Side-chain replacements in a minibinder against the cyclin-dependent kinases regulatory subunit

Target, the cyclin-dependent kinases regulatory subunit: MPAAEDRRRAVEKYQQDIWYSARYSDDEFEYRHVILPKALVKYLPKDRLAEEDEWRSLGVQQSPGWWHYERHAPEPHIMLFKRAKDKNGN

Starting minibinder, 91 residues: GEAEIERLFREALASEKALSSILITIEDVVKRGVLKEREAMRTAARVLKGHGPWRIVDMLEEHAKEYGYDAELFGRVFKILRREVERELPQ

Structure prediction before any mutation:
Amino acid sequence: MPAAEDRRRAVEKYQQDIWYSARYSDDEFEYRHVILPKALVKYLPKDRLAEEDEWRSLGVQQSPGWWHYERHAPEPHIMLFKRAKDKNGN
Amino acid sequence: GEAEIERLFREALASEKALSSILITIEDVVKRGVLKEREAMRTAARVLKGHGPWRIVDMLEEHAKEYGYDAELFGRVFKILRREVERELPQ
Repeated sequence: MPAAEDRRRAVEKYQQDIWYSARYSDDEFEYRHVILPKALVKYLPKDRLAEEDEWRSLGVQQSPGWWHYERHAPEPHIMLFKRAKDKNGN
Repeated sequence: GEAEIERLFREALASEKALSSILITIEDVVKRGVLKEREAMRTAARVLKGHGPWRIVDMLEEHAKEYGYDAELFGRVFKILRREVERELPQ
């Protein structure tokens, strides 16, 4: 069975179980963490951060500008995101 | 700020998946210097006091140990958290 089909089926089944934290901020960035169902963890890139198209393909739905900036080593199914906050909006 | 963190803790406690969110937030806000350890724990204590705070603190501490969160940081922050929880309870 193709791995891409297995992934698509898992995303369809589990994406509503993705949990999104409220945001918090410092002077420069907003932060959010996103908790994936454990069934989706195997589709995260190993040993690197996920690119935007990659985490969107896992079913993570959030506005543009967020980037995966850190793997959460104790619990790798949790993705840490940040986004520029107070820069000139142009 | 404290208000954003308080909201996050309240939303996290409403969700059964949320112990990790509380621990991550504590770690991030302290390590980034957004809040001092005591400020973060005071905020957490205010939220926890309506939710059986001693049980929740025990669950957080056990979760942090199980998943290998920074033992030095969290040993310190849980000591502070228990103190702040005690201050938030009625006499």

The site spans the target's strands, which carry Y31, H33, I35, Y69, E70, I78 and L80, and adjoining loops, which carry W19, S21 through D26, H72, P74 and E75. It mixes aromatic and aliphatic surface with acidic groups. The binder meets it with helices 1, 2 and 4 and nearby loops. All structures here, and every gain, loss or lack of change, are computed estimates rather than measurements. Each variant makes one replacement in the best design so far, initially the starting binder.

E11D, in helix 1, leaves predicted binding about the same. The glutamate only grazes target W19 and A22, and the shorter aspartate keeps the charge while just reaching A22. Elsewhere, binder I24 gains packing on target L80, while binder I5 and V29 lose theirs on target Y24. Position 11 appears peripheral, and the glutamate stays.

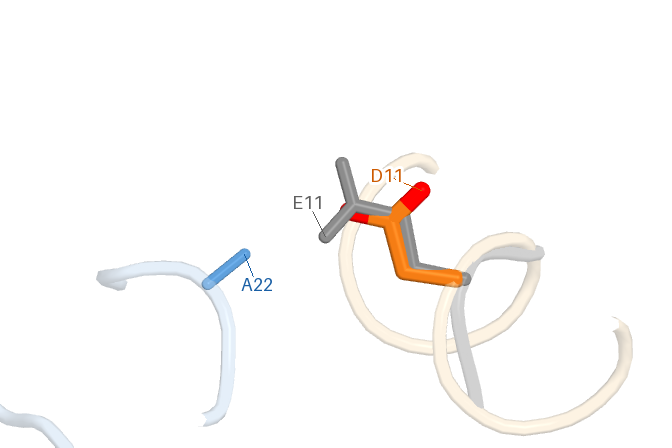
Binder replacement E11D beside target A22, with the old side chain in gray, the new one in orange and the target's residues in blue. The close-ups each come from a single predicted structure, whose polar contacts are dashed; some don't hold up in repeat predictions, and the text doesn't count them.

S20R, in helix 2, gives a poorer predicted binder. The serine makes a hydrogen bond to target E75, whereas the arginine variant cannot be placed reliably on the target. Although arginine could in principle pair with a glutamate, its length may not suit a spot that a small hydroxyl already bridges. S20 is kept.

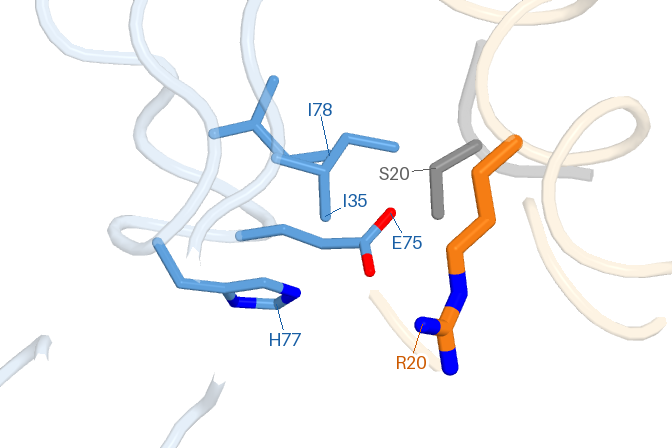
Binder replacement S20R with target I35, E75, H77 and I78.

The neighbouring variant, S21D, is also a poorer predicted binder and is set aside. Binder S21 lies against target W19 and hydrogen-bonds to target H33. With aspartate there is no dependable model of the complex, but a likely difficulty is the cost of partly burying a larger, charged group beside a tryptophan ring.

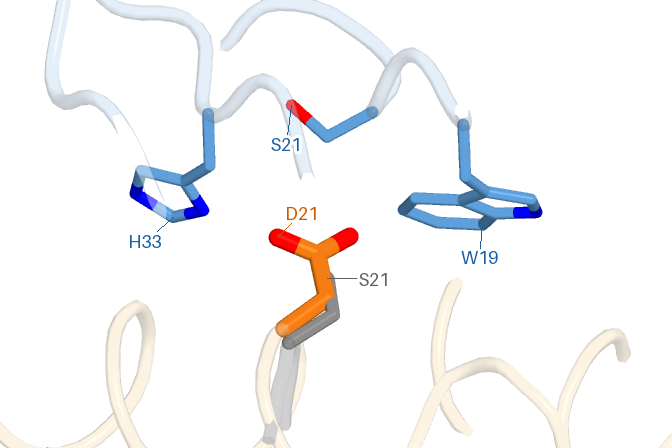
Binder replacement S21D with the target's W19, S21 and H33.

With R32W, further along helix 2, the design is a poorer predicted binder. The arginine rests against target Y31, and the tryptophan variant's placement is uncertain. A rigid, uncharged ring system may be unable to fit where the flexible arginine does, even beside an aromatic partner. The starting sequence remains the best design so far.

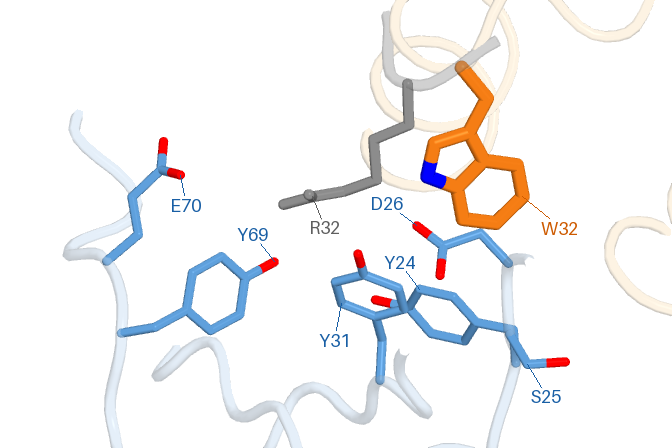
Binder replacement R32W with target Y24, S25, D26, Y31, Y69 and E70.

K17H, in the loop between helices 1 and 2, makes a better predicted binder. The lysine has only glancing contact with target D17 and I35, while the histidine packs against target W19 and I35. Its compact, flat ring probably suits this aromatic and aliphatic patch better than a mobile, charged chain does. H17 is carried forward.

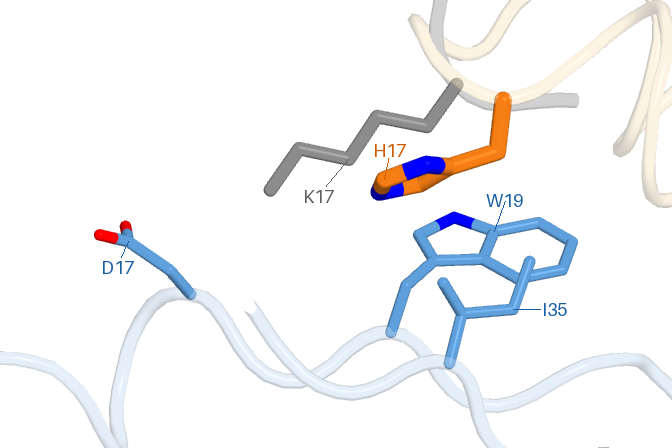
Binder replacement K17H with target D17, W19 and I35.

A12I, in helix 1, yields a poorer predicted binder and is dropped. Alanine and isoleucine both merely brush target W19, so the added bulk brings little new packing. Meanwhile, binder S21 loses its hydrogen bond and packing with target H33, binder I24 also leaves that histidine, and binder D28 comes near the like-charged target E70. The larger side chain may be disturbing how helix 2 sits.

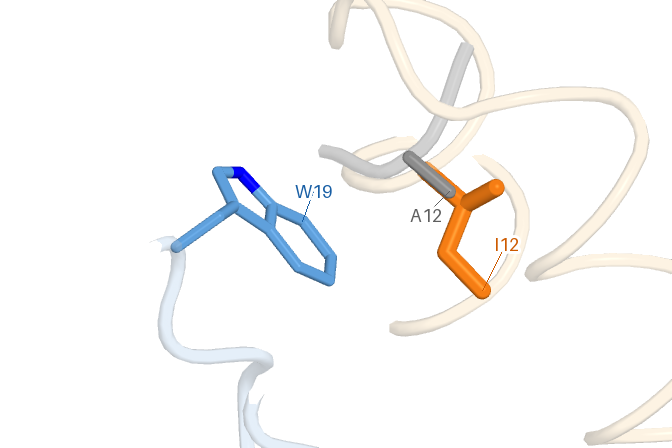
Binder replacement A12I beside target W19.

The loop variant S15A is a poorer predicted binder than the best design so far. Serine 15 sits against target W19, and with alanine no convincing bound arrangement emerges. Only a hydroxyl is removed, which suggests that it contributes to that contact or helps shape the binder's loop. The serine stays.

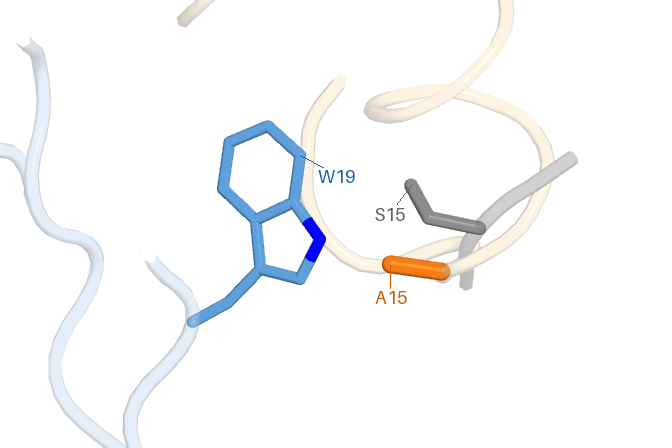
Binder replacement S15A beside target W19.

R32S produces a far poorer predicted binder. In the best design so far, this helix 2 arginine packs against target Y31 and Y69, hydrogen-bonds to that Y69 and forms a salt bridge with target E70. The serine variant has no trustworthy pose, presumably because so short and neutral a side chain can neither cover the rings nor reach the carboxylate. R32 is retained.

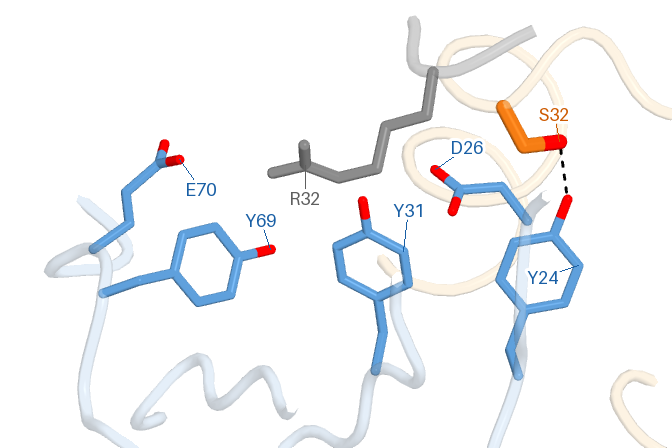
Binder replacement R32S with target Y24, D26, Y31, Y69 and E70.

Y69W, in the binder's loop after helix 4, is neither a better nor a poorer predicted binder to any clear degree. The tyrosine hydrogen-bonds to target H72 and E75 and packs against H72 and P74. Tryptophan gives up those bonds but lies against all three residues. Binder I24 gains contact with target L80 and binder Y67 with target H77, while binder D28 nears the like charge of target E70 and binder R32 loses its hydrogen bond to target Y69. These changes may cancel, and the tyrosine is kept.

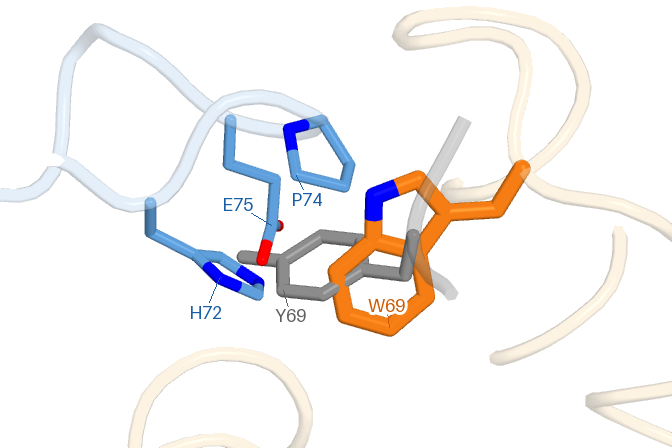
Binder replacement Y69W with target H72, P74 and E75, the old binder laid onto the new pose.

L8W, in helix 1, makes the design a far poorer predicted binder. Leucine fits against target A22 and Y24, whereas the tryptophan variant cannot be positioned with any certainty. Both side chains are hydrophobic, so size and shape are the likely problem: an indole may hold the helix away from the target loop. L8 stays.

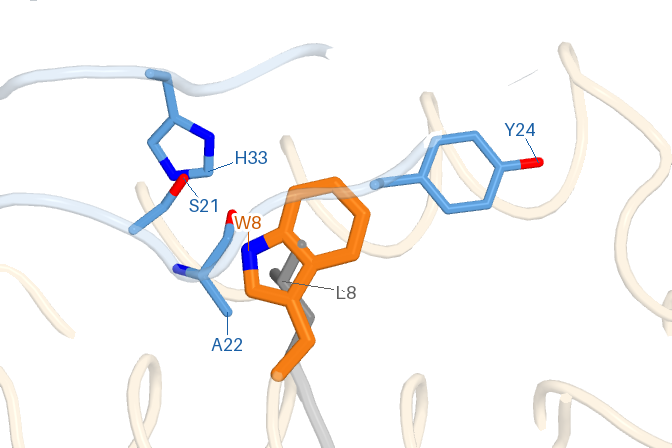
Binder replacement L8W with target S21, A22, Y24 and H33.

Y67H, in helix 4, is a better predicted binder and becomes the best design so far. Tyrosine and histidine both pack against target P74 and E75, so the contacts do not explain the gain. One possibility is that the smaller polar ring sits more comfortably beside the glutamate while still covering the proline.

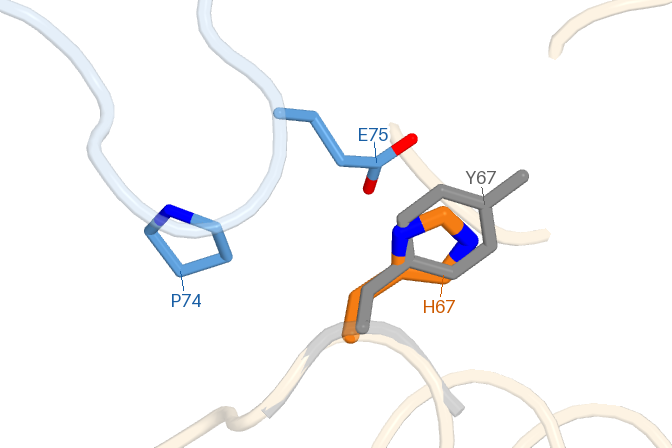
Binder replacement Y67H with target P74 and E75.

The charge reversal R32E gives a far poorer predicted binder and is not kept. In the best design so far, the arginine lies along target Y31 and Y69 and hydrogen-bonds to the latter. No reliable complex is obtained with glutamate. A negative charge is plausibly unwelcome here, with the acidic target residues D26 and E70 in the vicinity.

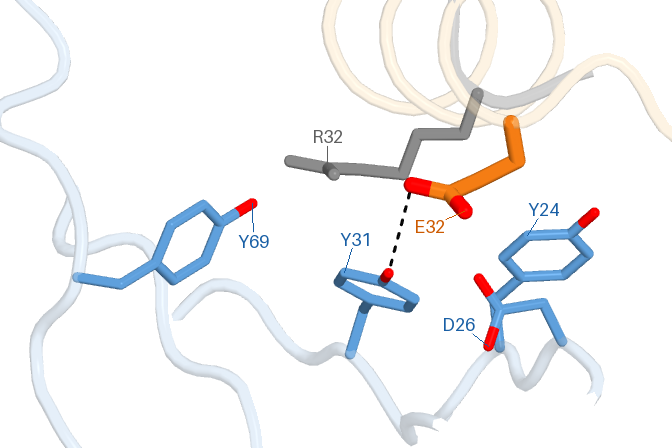
Binder replacement R32E with target Y24, D26, Y31 and Y69.

With I5V, in helix 1, the design is a far better predicted binder. Isoleucine packs against target Y24, while valine, one carbon smaller, only skims it. The new contacts appear elsewhere, as binder L8 reaches target H33 and binder I24 reaches target L80. Trimming this side chain may let both helices settle more closely onto the target's strands. V5 is carried forward with H17 and H67.

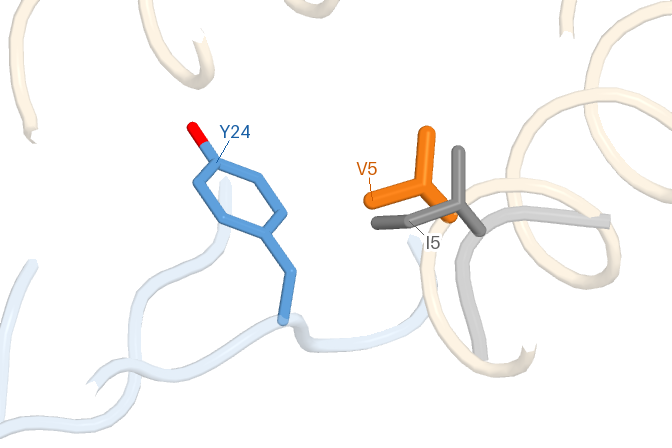
Binder replacement I5V beside target Y24.

H67Y, which restores the tyrosine in helix 4, is a poorer predicted binder. Once again either ring rests on target P74 and E75, and the contacts offer no reason for the difference. The preference for histidine thus holds with either isoleucine or valine at binder position 5, and H67 remains.

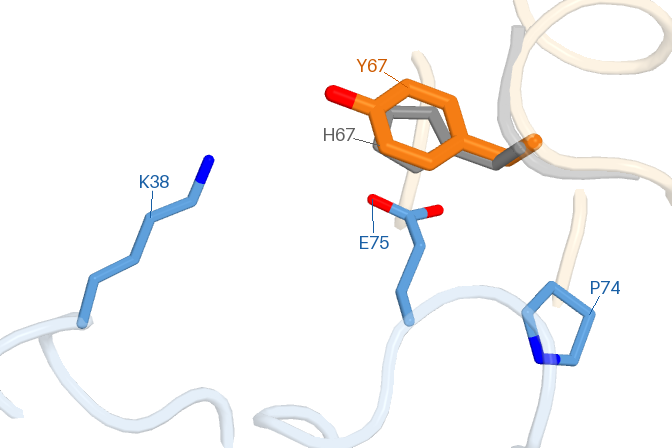
Binder replacement H67Y with target P74 and E75.

R32I turns the best design so far into a far poorer predicted binder. Arginine packs against target Y31 and Y69 and pairs with target E70. Isoleucine keeps target Y31 and adds Y24 and D26, but loses target Y69 and the salt bridge. Binder L8 and S21 also lose their packing on target H33, as does binder I24 on target L80. Together with the tryptophan, serine and glutamate variants, this suggests that the position needs arginine's combination of reach and positive charge. The arginine is kept.

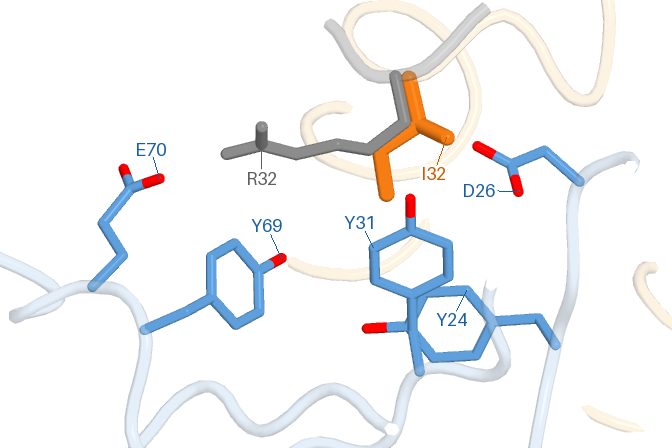
Binder replacement R32I with target Y24, D26, Y31, Y69 and E70.

I24V, in helix 2, gives a better predicted binder and is adopted. Isoleucine contacts target H33, H72, I78 and L80, and valine keeps all but L80. Elsewhere, binder V34 gains packing against target Y31. A slightly smaller hydrophobic side chain may ease the seating of helix 2 and the loop after it, outweighing the lost contact.

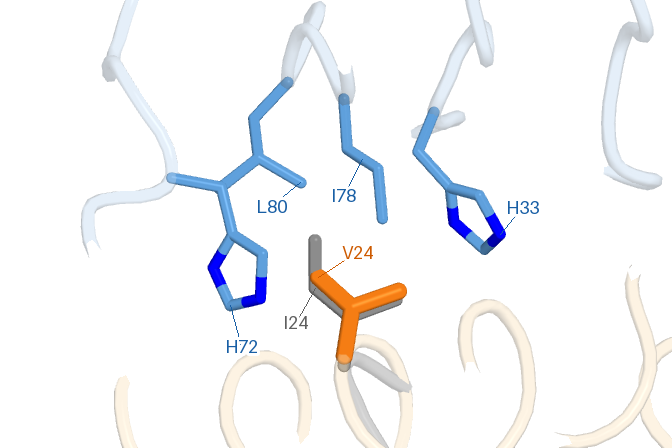
Binder replacement I24V with target H33, H72, I78 and L80.

The best design overall carries I5V, K17H, I24V and Y67H. It is a far better predicted binder than the starting design, and its interface is modelled with confidence.

Final sequence: GEAEVERLFREALASEHALSSILVTIEDVVKRGVLKEREAMRTAARVLKGHGPWRIVDMLEEHAKEHGYDAELFGRVFKILRREVERELPQ

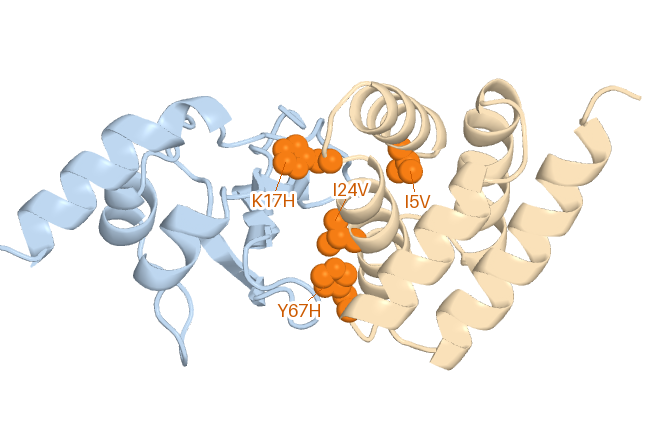
The whole final complex, with the target in pale blue, the binder in pale orange and the side chains that differ from the start as orange spheres.

Against this target, the predictions favor modestly sized hydrophobic side chains on helices 1 and 2. In the final complex, binder V5 rests on target Y24, binder L8 on target S21, A22, Y24 and H33, and binder V24 on target H33, H72 and I78. Valine is preferred to isoleucine at both 5 and 24. Histidine is favored at binder position 17, against target W19 and I35, and at 67, against target P74 and E75.

The predictions also favor arginine at binder position 32, where it spans target Y31 and Y69 and pairs with E70. Serine is preferred to the alternative tried at each of binder positions 15, 20 and 21, where it respectively packs on target W19, bonds to target E75 and bonds to target H33. At binder position 69, tyrosine and tryptophan serve about equally. Other modelled contacts, whose positions are not varied here, link binder E4 to target S25, binder D28, V29 and V34 to target Y24, binder K31 to target E70, and binder H63 to target E75.

The changes to avoid, by these predictions, are added bulk at binder positions 8 and 12, arginine at 20, aspartate at 21, loss of the hydroxyl at 15, and an aromatic, short, acidic or aliphatic substitute for the arginine at 32.